# Minibinder changes against the SH2 domain of human lymphocyte cytosolic protein 2

Target sequence: WYVSYITRPEAEAALRKINQDGTFLVRDSSKKTTTNPYVLMVLYKDKVYNIQIRYQKESQVYLLGTGLRGKEDFLSVSDIIDYFRKMPLLLIDGKNRGSRYQCTLTHAA

Starting binder sequence: GKKEEIKRMIKRLMKRAKKLMKKASPRNKKILKRLLKDLKWLQKEYEDEEDAMAILYFIIDVLAEIKAEQKAQQ

This is the structural model for those sequences.
Amino acid sequence: WYVSYITRPEAEAALRKINQDGTFLVRDSSKKTTTNPYVLMVLYKDKVYNIQIRYQKESQVYLLGTGLRGKEDFLSVSDIIDYFRKMPLLLIDGKNRGSRYQCTLTHAA
Amino acid sequence: GKKEEIKRMIKRLMKRAKKLMKKASPRNKKILKRLLKDLKWLQKEYEDEEDAMAILYFIIDVLAEIKAEQKAQQ
């Protein structure tokens, strides 16, 4: 599920080729900082969501987005993926206030 | 434009979180500290305005829930 050397538009196109709810991949963040190393991309109902995978140096843990829903801290990116294959991931559309969806990770792109 | 709007929203939400912190339960203080860290991170590290807005919508809802809890305790 980790894809190196891929841009945000290229990654979106890859997800849309599969076009199944919960299709996902992990790419490098365009910011390329140690605290913002990766992005989880998830397709749900024909929309691609981009959720930052953050790294906290002081506690040596990863967080998905805000880290306030479900499990907050992870030891690895693989642990994030394994958790959200089983537990619903909250999806919020930044273009539509109040829209909230949930899905599990299903197919790696 | 949208970047300016996001900057203003971040500043406003930080002020709201700090105000709520003063009377927050220990559980809500932990949440508010996390939200303040998220807001500081957002000032510098989002790729796209849509991504930032999704996080800001979530934070707005959490702050509203905490505020409602504090009013119910009056």

All structures and binding outcomes here are computational predictions, not measurements.

## E45->W and D48->L

With E45->W and D48->L in the binder's loop, the variant is predicted to bind more weakly than the starting sequence. E45 hydrogen-bonds to target T33, T35 and N36, whereas W45 only rests against target N36 and Q52. L48 still touches target R8, but binder E47 loses its salt bridge there. Trading polar contacts for hydrophobic bulk may explain the decline, and neither change is kept.

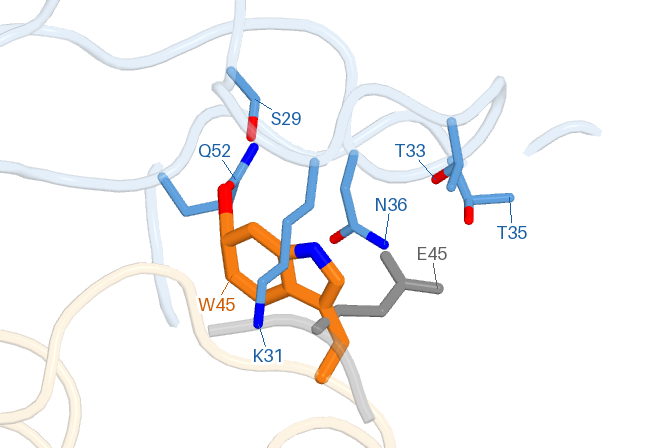
E45->W near target T33, T35, N36 and Q52, with the old side chain gray, the new one orange and target residues blue. Dashes in these pictures mark polar contacts in a single prediction; a bond that most other predictions lack is treated as absent in the text.

## A54->F and D61->E

Computed binding drops sharply with A54->F and D61->E in helix 3. In the parent sequence, A54 sits against target I92 and D61 pairs with target R97 and R100. The variant cannot be placed reliably and is dropped. Crowding by the phenyl ring is plausible, but no contacts are available to confirm it.

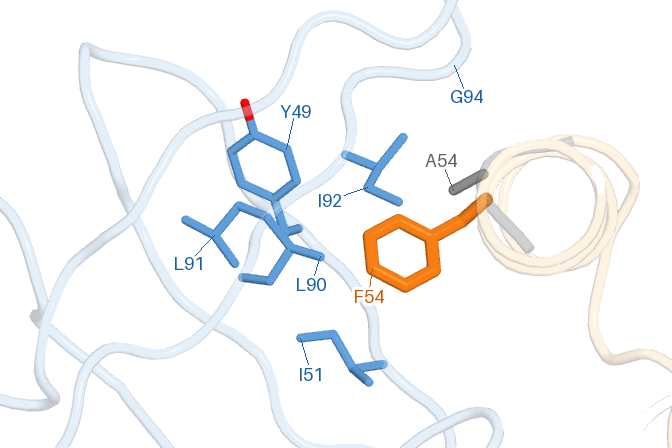
A54->F near target Y49, I51, L90 and I92.

## D51->Q

D51->Q in helix 3 is predicted to be neutral. The salt bridge to target R8 gives way to contact with target N50 and a hydrogen bond to target Q52, which may compensate for it. The parent sequence keeps D51.

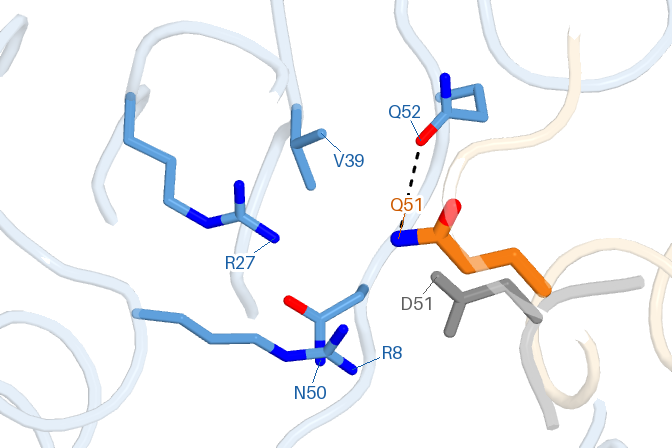
D51->Q near target R8, N50 and Q52.

## W41->R

The modelled interface deteriorates greatly with W41->R in helix 2. The tryptophan lies against target Q52 and R54, while the arginine variant has no dependable docked structure. Repulsion from target R54 is a likely reason, and the change is discarded.

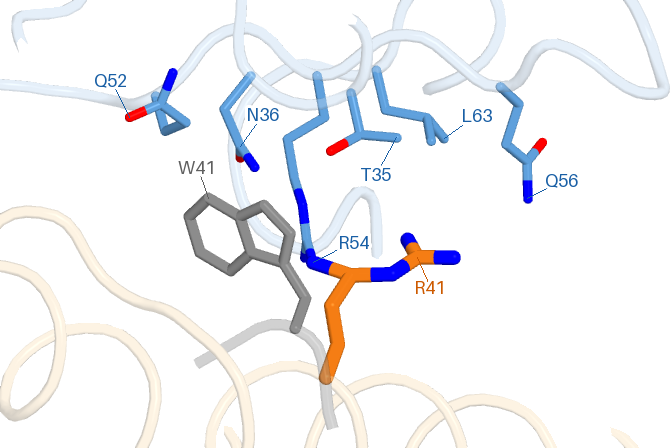
W41->R near target N36, Q52 and R54.

## D38->N, W41->D and I55->E

Combining D38->N and W41->D in helix 2 with I55->E in helix 3 gives a variant predicted to bind much more tightly. N38 replaces a salt bridge to target R54 with a hydrogen bond. D41 gives up aromatic packing for a salt bridge to that arginine and a hydrogen bond to target N36. E55 also pairs with the arginine, where I55 only grazes target T66.

Surrounding target R54 with acids probably drives the gain, though no single change can be credited. This variant becomes the parent sequence.

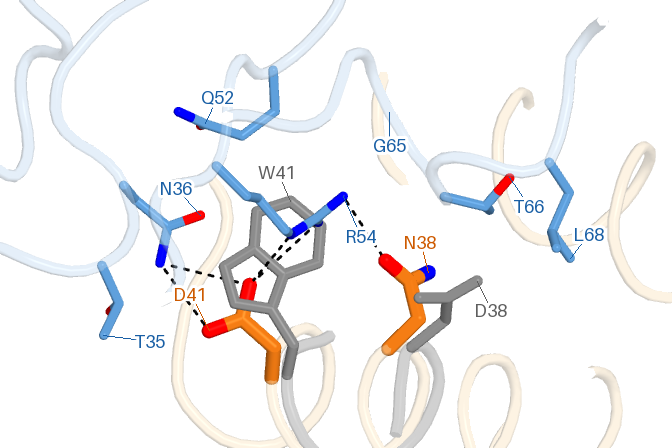
W41->D and D38->N near target N36, R54 and T66.

## I31->F and Y57->T

Together, I31->F in helix 2 and Y57->T in helix 3 are predicted to be deleterious. F31 keeps the contact with target L68 and reaches target E72, which loses its salt bridge to binder R34. T57 retains target I92 and R97 but, unlike tyrosine, misses target G94. Either loss could matter, and the parent sequence stands.

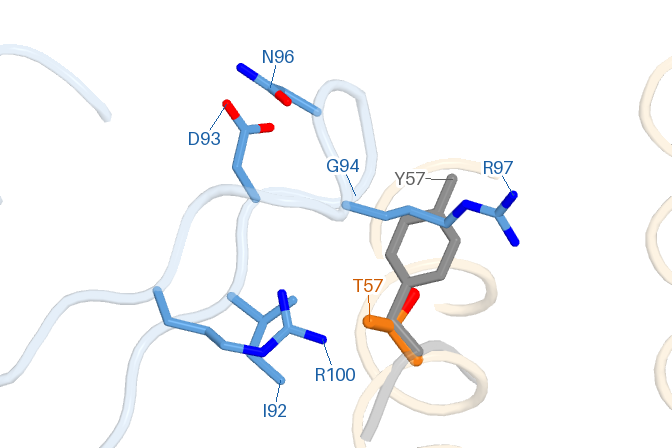
Y57->T near target I92, G94 and R97.

## R34->W, N38->I and A54->L

Computed binding falls steeply with R34->W, N38->I and A54->L. In helix 2, W34 abandons the arginine's salt bridges to target E72 and D73 and moves toward target T35, R54 and Q56. I38 cannot hydrogen-bond to target R54, and binder D41 loses its pairing there too. L54 adds target D93 to its contact with target I92. The disrupted polar network is a likely cause, and all three changes are dropped.

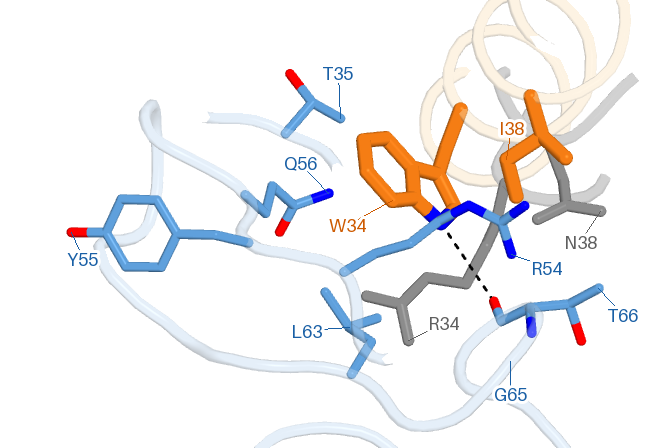
R34->W and N38->I near target T35, R54, Q56 and T66.

## K7->A, K37->E and Y57->I

The variant carrying K7->A, K37->E and Y57->I is predicted to bind more weakly. Position 7, in helix 1, has no stable target contact either way. E37, in helix 2, turns a glancing contact with target Q56 into a hydrogen bond, and I57 touches target G98 instead of G94. Binder R34 and L35 both lose their packing against target L68, which may outweigh the new bond. None of the changes is kept.

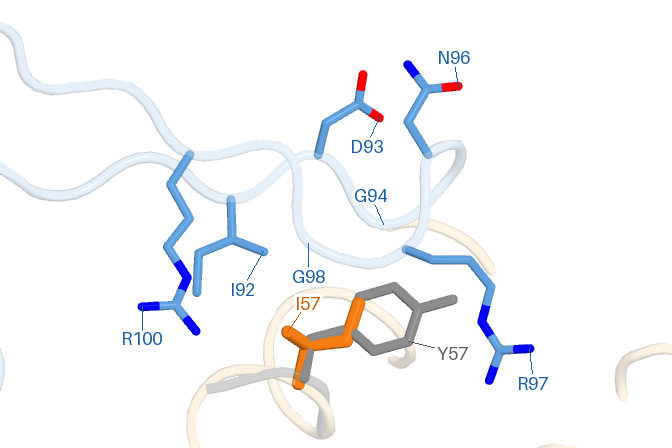
Y57->I near target I92, G94, R97 and G98.

## Y57->I and D61->E

Pairing Y57->I with D61->E lowers computed binding slightly. I57 keeps target I92 and gains G98 but leaves G94 and R97, while E61 preserves the salt bridge to target R100. Binder R34 also parts from target E72. The contacts do not single out a cause, and the parent sequence is unchanged.

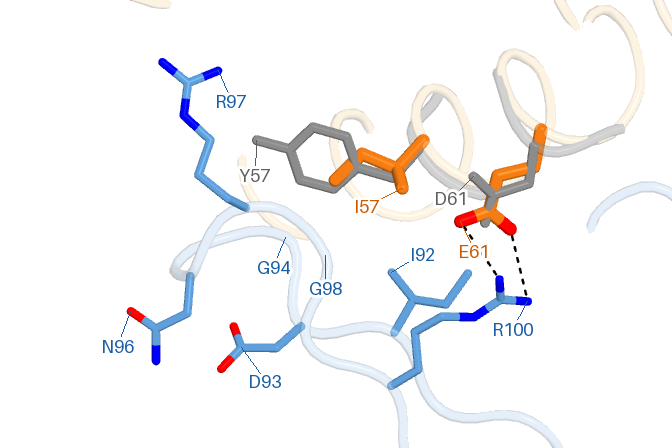
Y57->I and D61->E near target I92, R97, G98 and R100.

## Y57->I

On its own, Y57->I is predicted to be neutral. Isoleucine holds target I92 and R97 and exchanges G94 for G98, so an aromatic ring seems unnecessary here. The two preceding declines therefore probably involve the accompanying changes, alone or in combination with I57. Y57 stays.

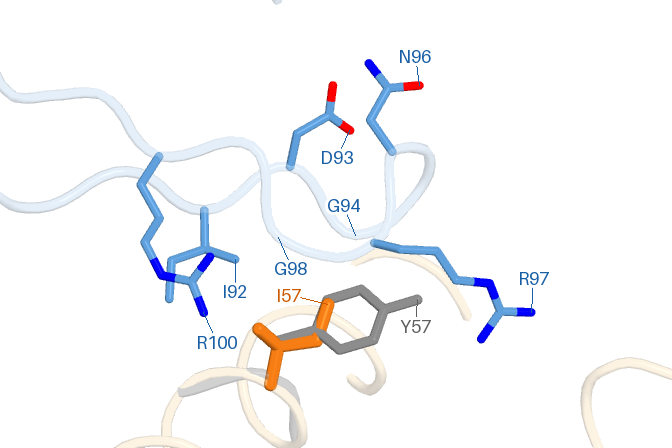
Y57->I near target I92, G94, R97 and G98.

## E45->G

The modelled interface improves slightly with E45->G in the loop. The glutamate's hydrogen bonds to target T33 and N36 disappear, but the G45 backbone bonds to target K31, which also gains a salt bridge to binder D41. Glycine may give the lysine room to settle against the binder. The change joins the parent sequence.

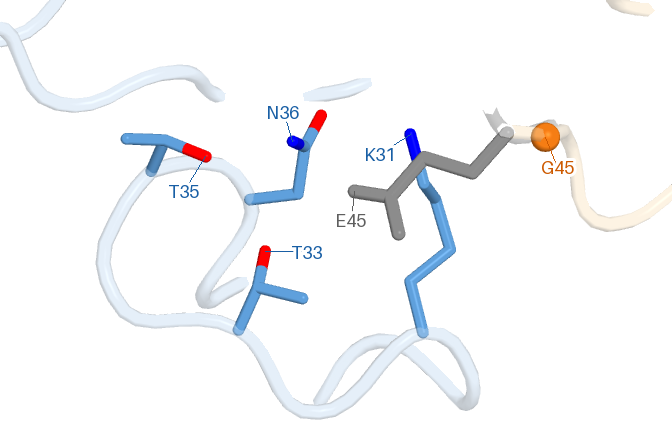
E45->G near target K31, T33, T35 and N36.

## D51->Q alongside G45

In the updated parent sequence, D51->Q is predicted to be deleterious. The salt bridge to target R8 is again lost, but now glutamine only brushes target V39, N50, I51 and Q52, with no hydrogen bond. That missing compensation may explain the difference from the earlier neutral result. D51 is retained.

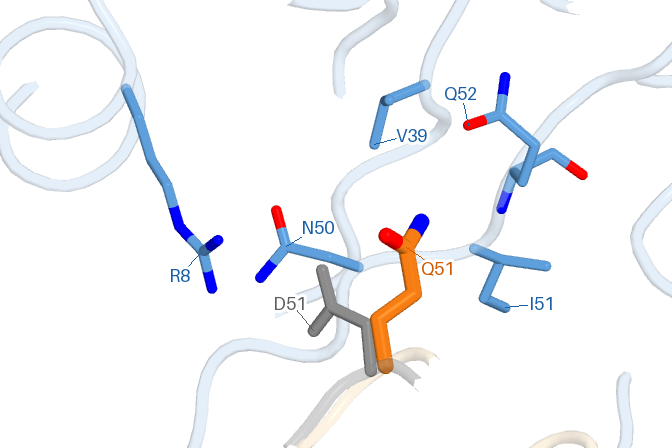
D51->Q near target R8, V39, N50 and Q52.

## E50->H

Computed binding holds level with E50->H in helix 3. E50 pairs with target K47 and K95 but also lies near the acidic target D93, whereas histidine simply rests on target K95. Lost attraction and relieved repulsion may cancel. The change is not adopted.

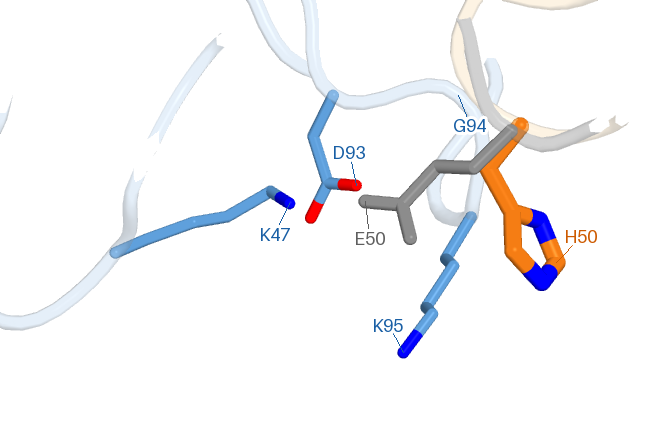
E50->H near target K47, D93, G94 and K95.

## D48->A, A54->Q and Y57->I

The combination of D48->A, A54->Q and Y57->I leaves predicted binding about the same. A48 gives up a salt bridge to target R8. Q54 stays on target I92 and adds a hydrogen bond to the backbone of target N50, while I57 shifts from target G94 and R97 to G98. Position 54 can thus accommodate a longer, flexible side chain, although gains and losses may be masking each other. The parent sequence stands.

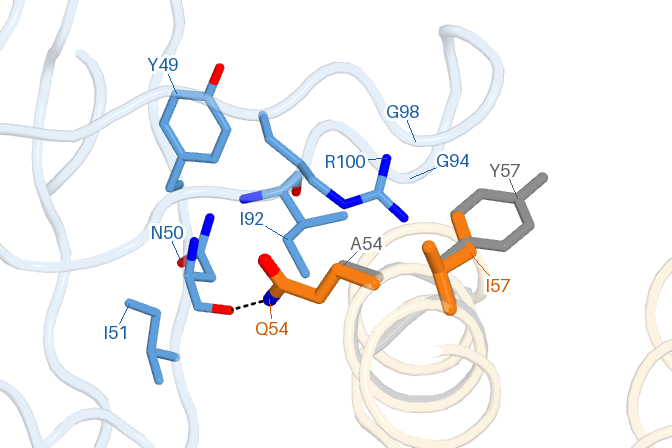
Y57->I and A54->Q near target N50, I92 and G98.

## F58->I and D61->E

With F58->I and D61->E in helix 3, the binder is predicted to bind slightly more tightly. I58 keeps target T66 and I92 but gives up the ring's contacts with target L68 and L90. The longer E61 pairs with target R69 as well as R100, and binder N38 and E55 gain contacts with target T66. A smaller residue at 58 may let the helices seat better. Both changes are carried forward.

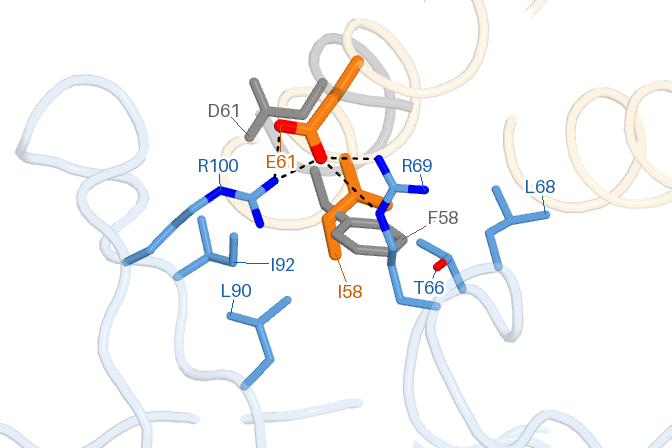
F58->I and D61->E near target T66, R69, I92 and R100.

## E61->D

The reversion E61->D is predicted to be neutral. Aspartate loses target R69 but keeps the salt bridge to target R100. The extra pairing therefore seems to add little, which tentatively points to I58 as the source of the preceding small gain. E61 remains in the parent sequence.

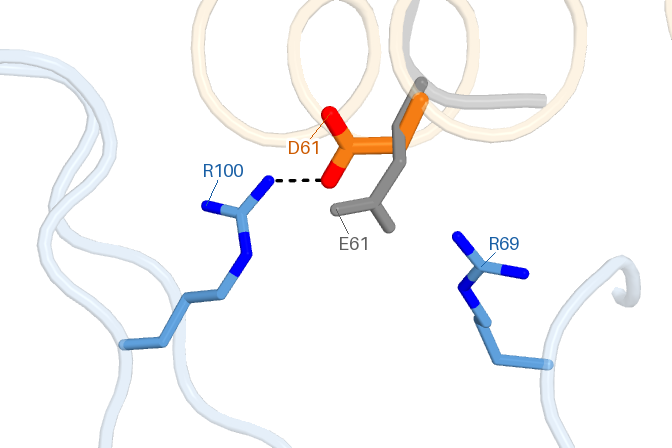
E61->D near target R69 and R100.

## I31->F

Computed binding is essentially unchanged by I31->F alone. Both side chains only skim target L68, and the ring also grazes target E72. Position 31 appears peripheral in this parent sequence, and I31 stays.

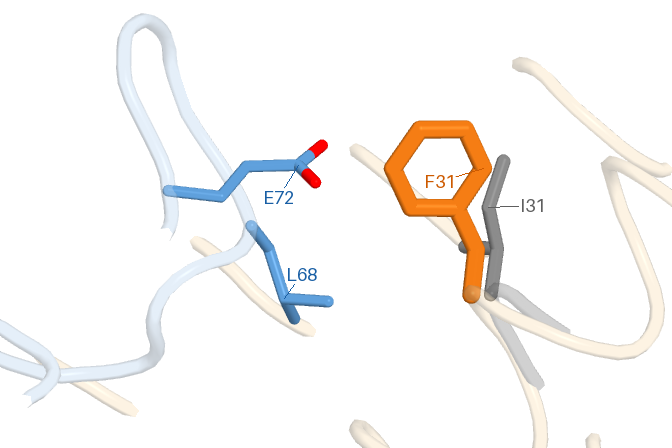
I31->F near target L68 and E72.

## D41->W and I58->D

The modelled interface is about as favorable with D41->W and I58->D as without them. W41 forfeits salt bridges to target K31 and R54 and instead lies against target T35, R54 and Q56. D58 keeps the isoleucine's packing partners, hydrogen-bonds to target T66 and pairs with target R69 and R100. Charge pairing gained at one site may offset that lost at the other. Neither change is kept.

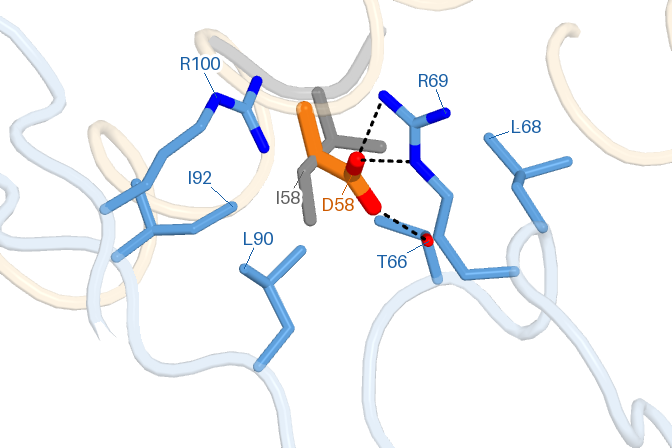
I58->D near target T66, R69, I92 and R100.

## I31->M and D48->E

I31->M with D48->E is predicted to be neutral. M31 remains at the fringe of target L68, and E48 touches target R8 as aspartate does. Binder D41 and G45 lose their bonds to target K31 without evident cost, which the contacts do not explain. The parent sequence is retained.

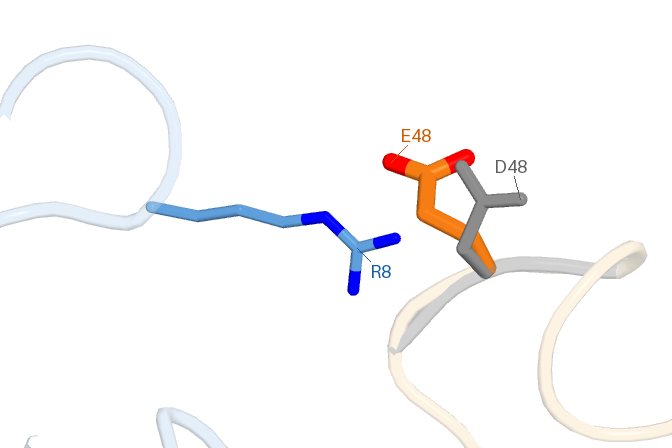
D48->E near target R8.

## The resulting design and what the target wants

The best design carries D38->N, W41->D, E45->G, I55->E, F58->I and D61->E. Its interface is modelled with confidence, and it is predicted to bind much more tightly than the starting sequence.

Final sequence: GKKEEIKRMIKRLMKRAKKLMKKASPRNKKILKRLLKNLKDLQKGYEDEEDAMAELYIIIEVLAEIKAEQKAQQ

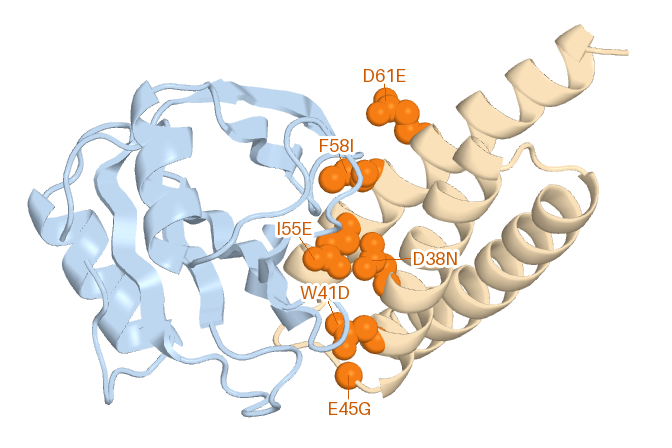
The final complex, with the target pale blue, the binder pale orange and side chains that differ from the start as orange spheres.

The predictions favor an acidic binder face matched to the target's basic residues. The largest gain comes with N38, D41 and E55 together around target R54. Binder E47 pairs with target R8 and R27, though it is never varied, and D51 is best left acidic for target R8. Either acid serves at position 61 opposite target R100. Binder R34 supplies the reverse polarity for target E72 and D73, and glycine is slightly preferred to glutamate at loop position 45.

For packing, the predictions favor alanine at 54, tyrosine or isoleucine at 57 and isoleucine at 58 around target I92, with binder L35 and V62 covering target L68. Q54 and D58 are tolerated in the combinations tried, and positions 31, 48 and 50 allow some variation.

The clearest thing to avoid is arginine at 41, beside target R54. Large hydrophobic residues at 54, or in place of the polar residues at 34, 38, 45 and 48, also accompany weaker predicted binding, although each appears only alongside other changes.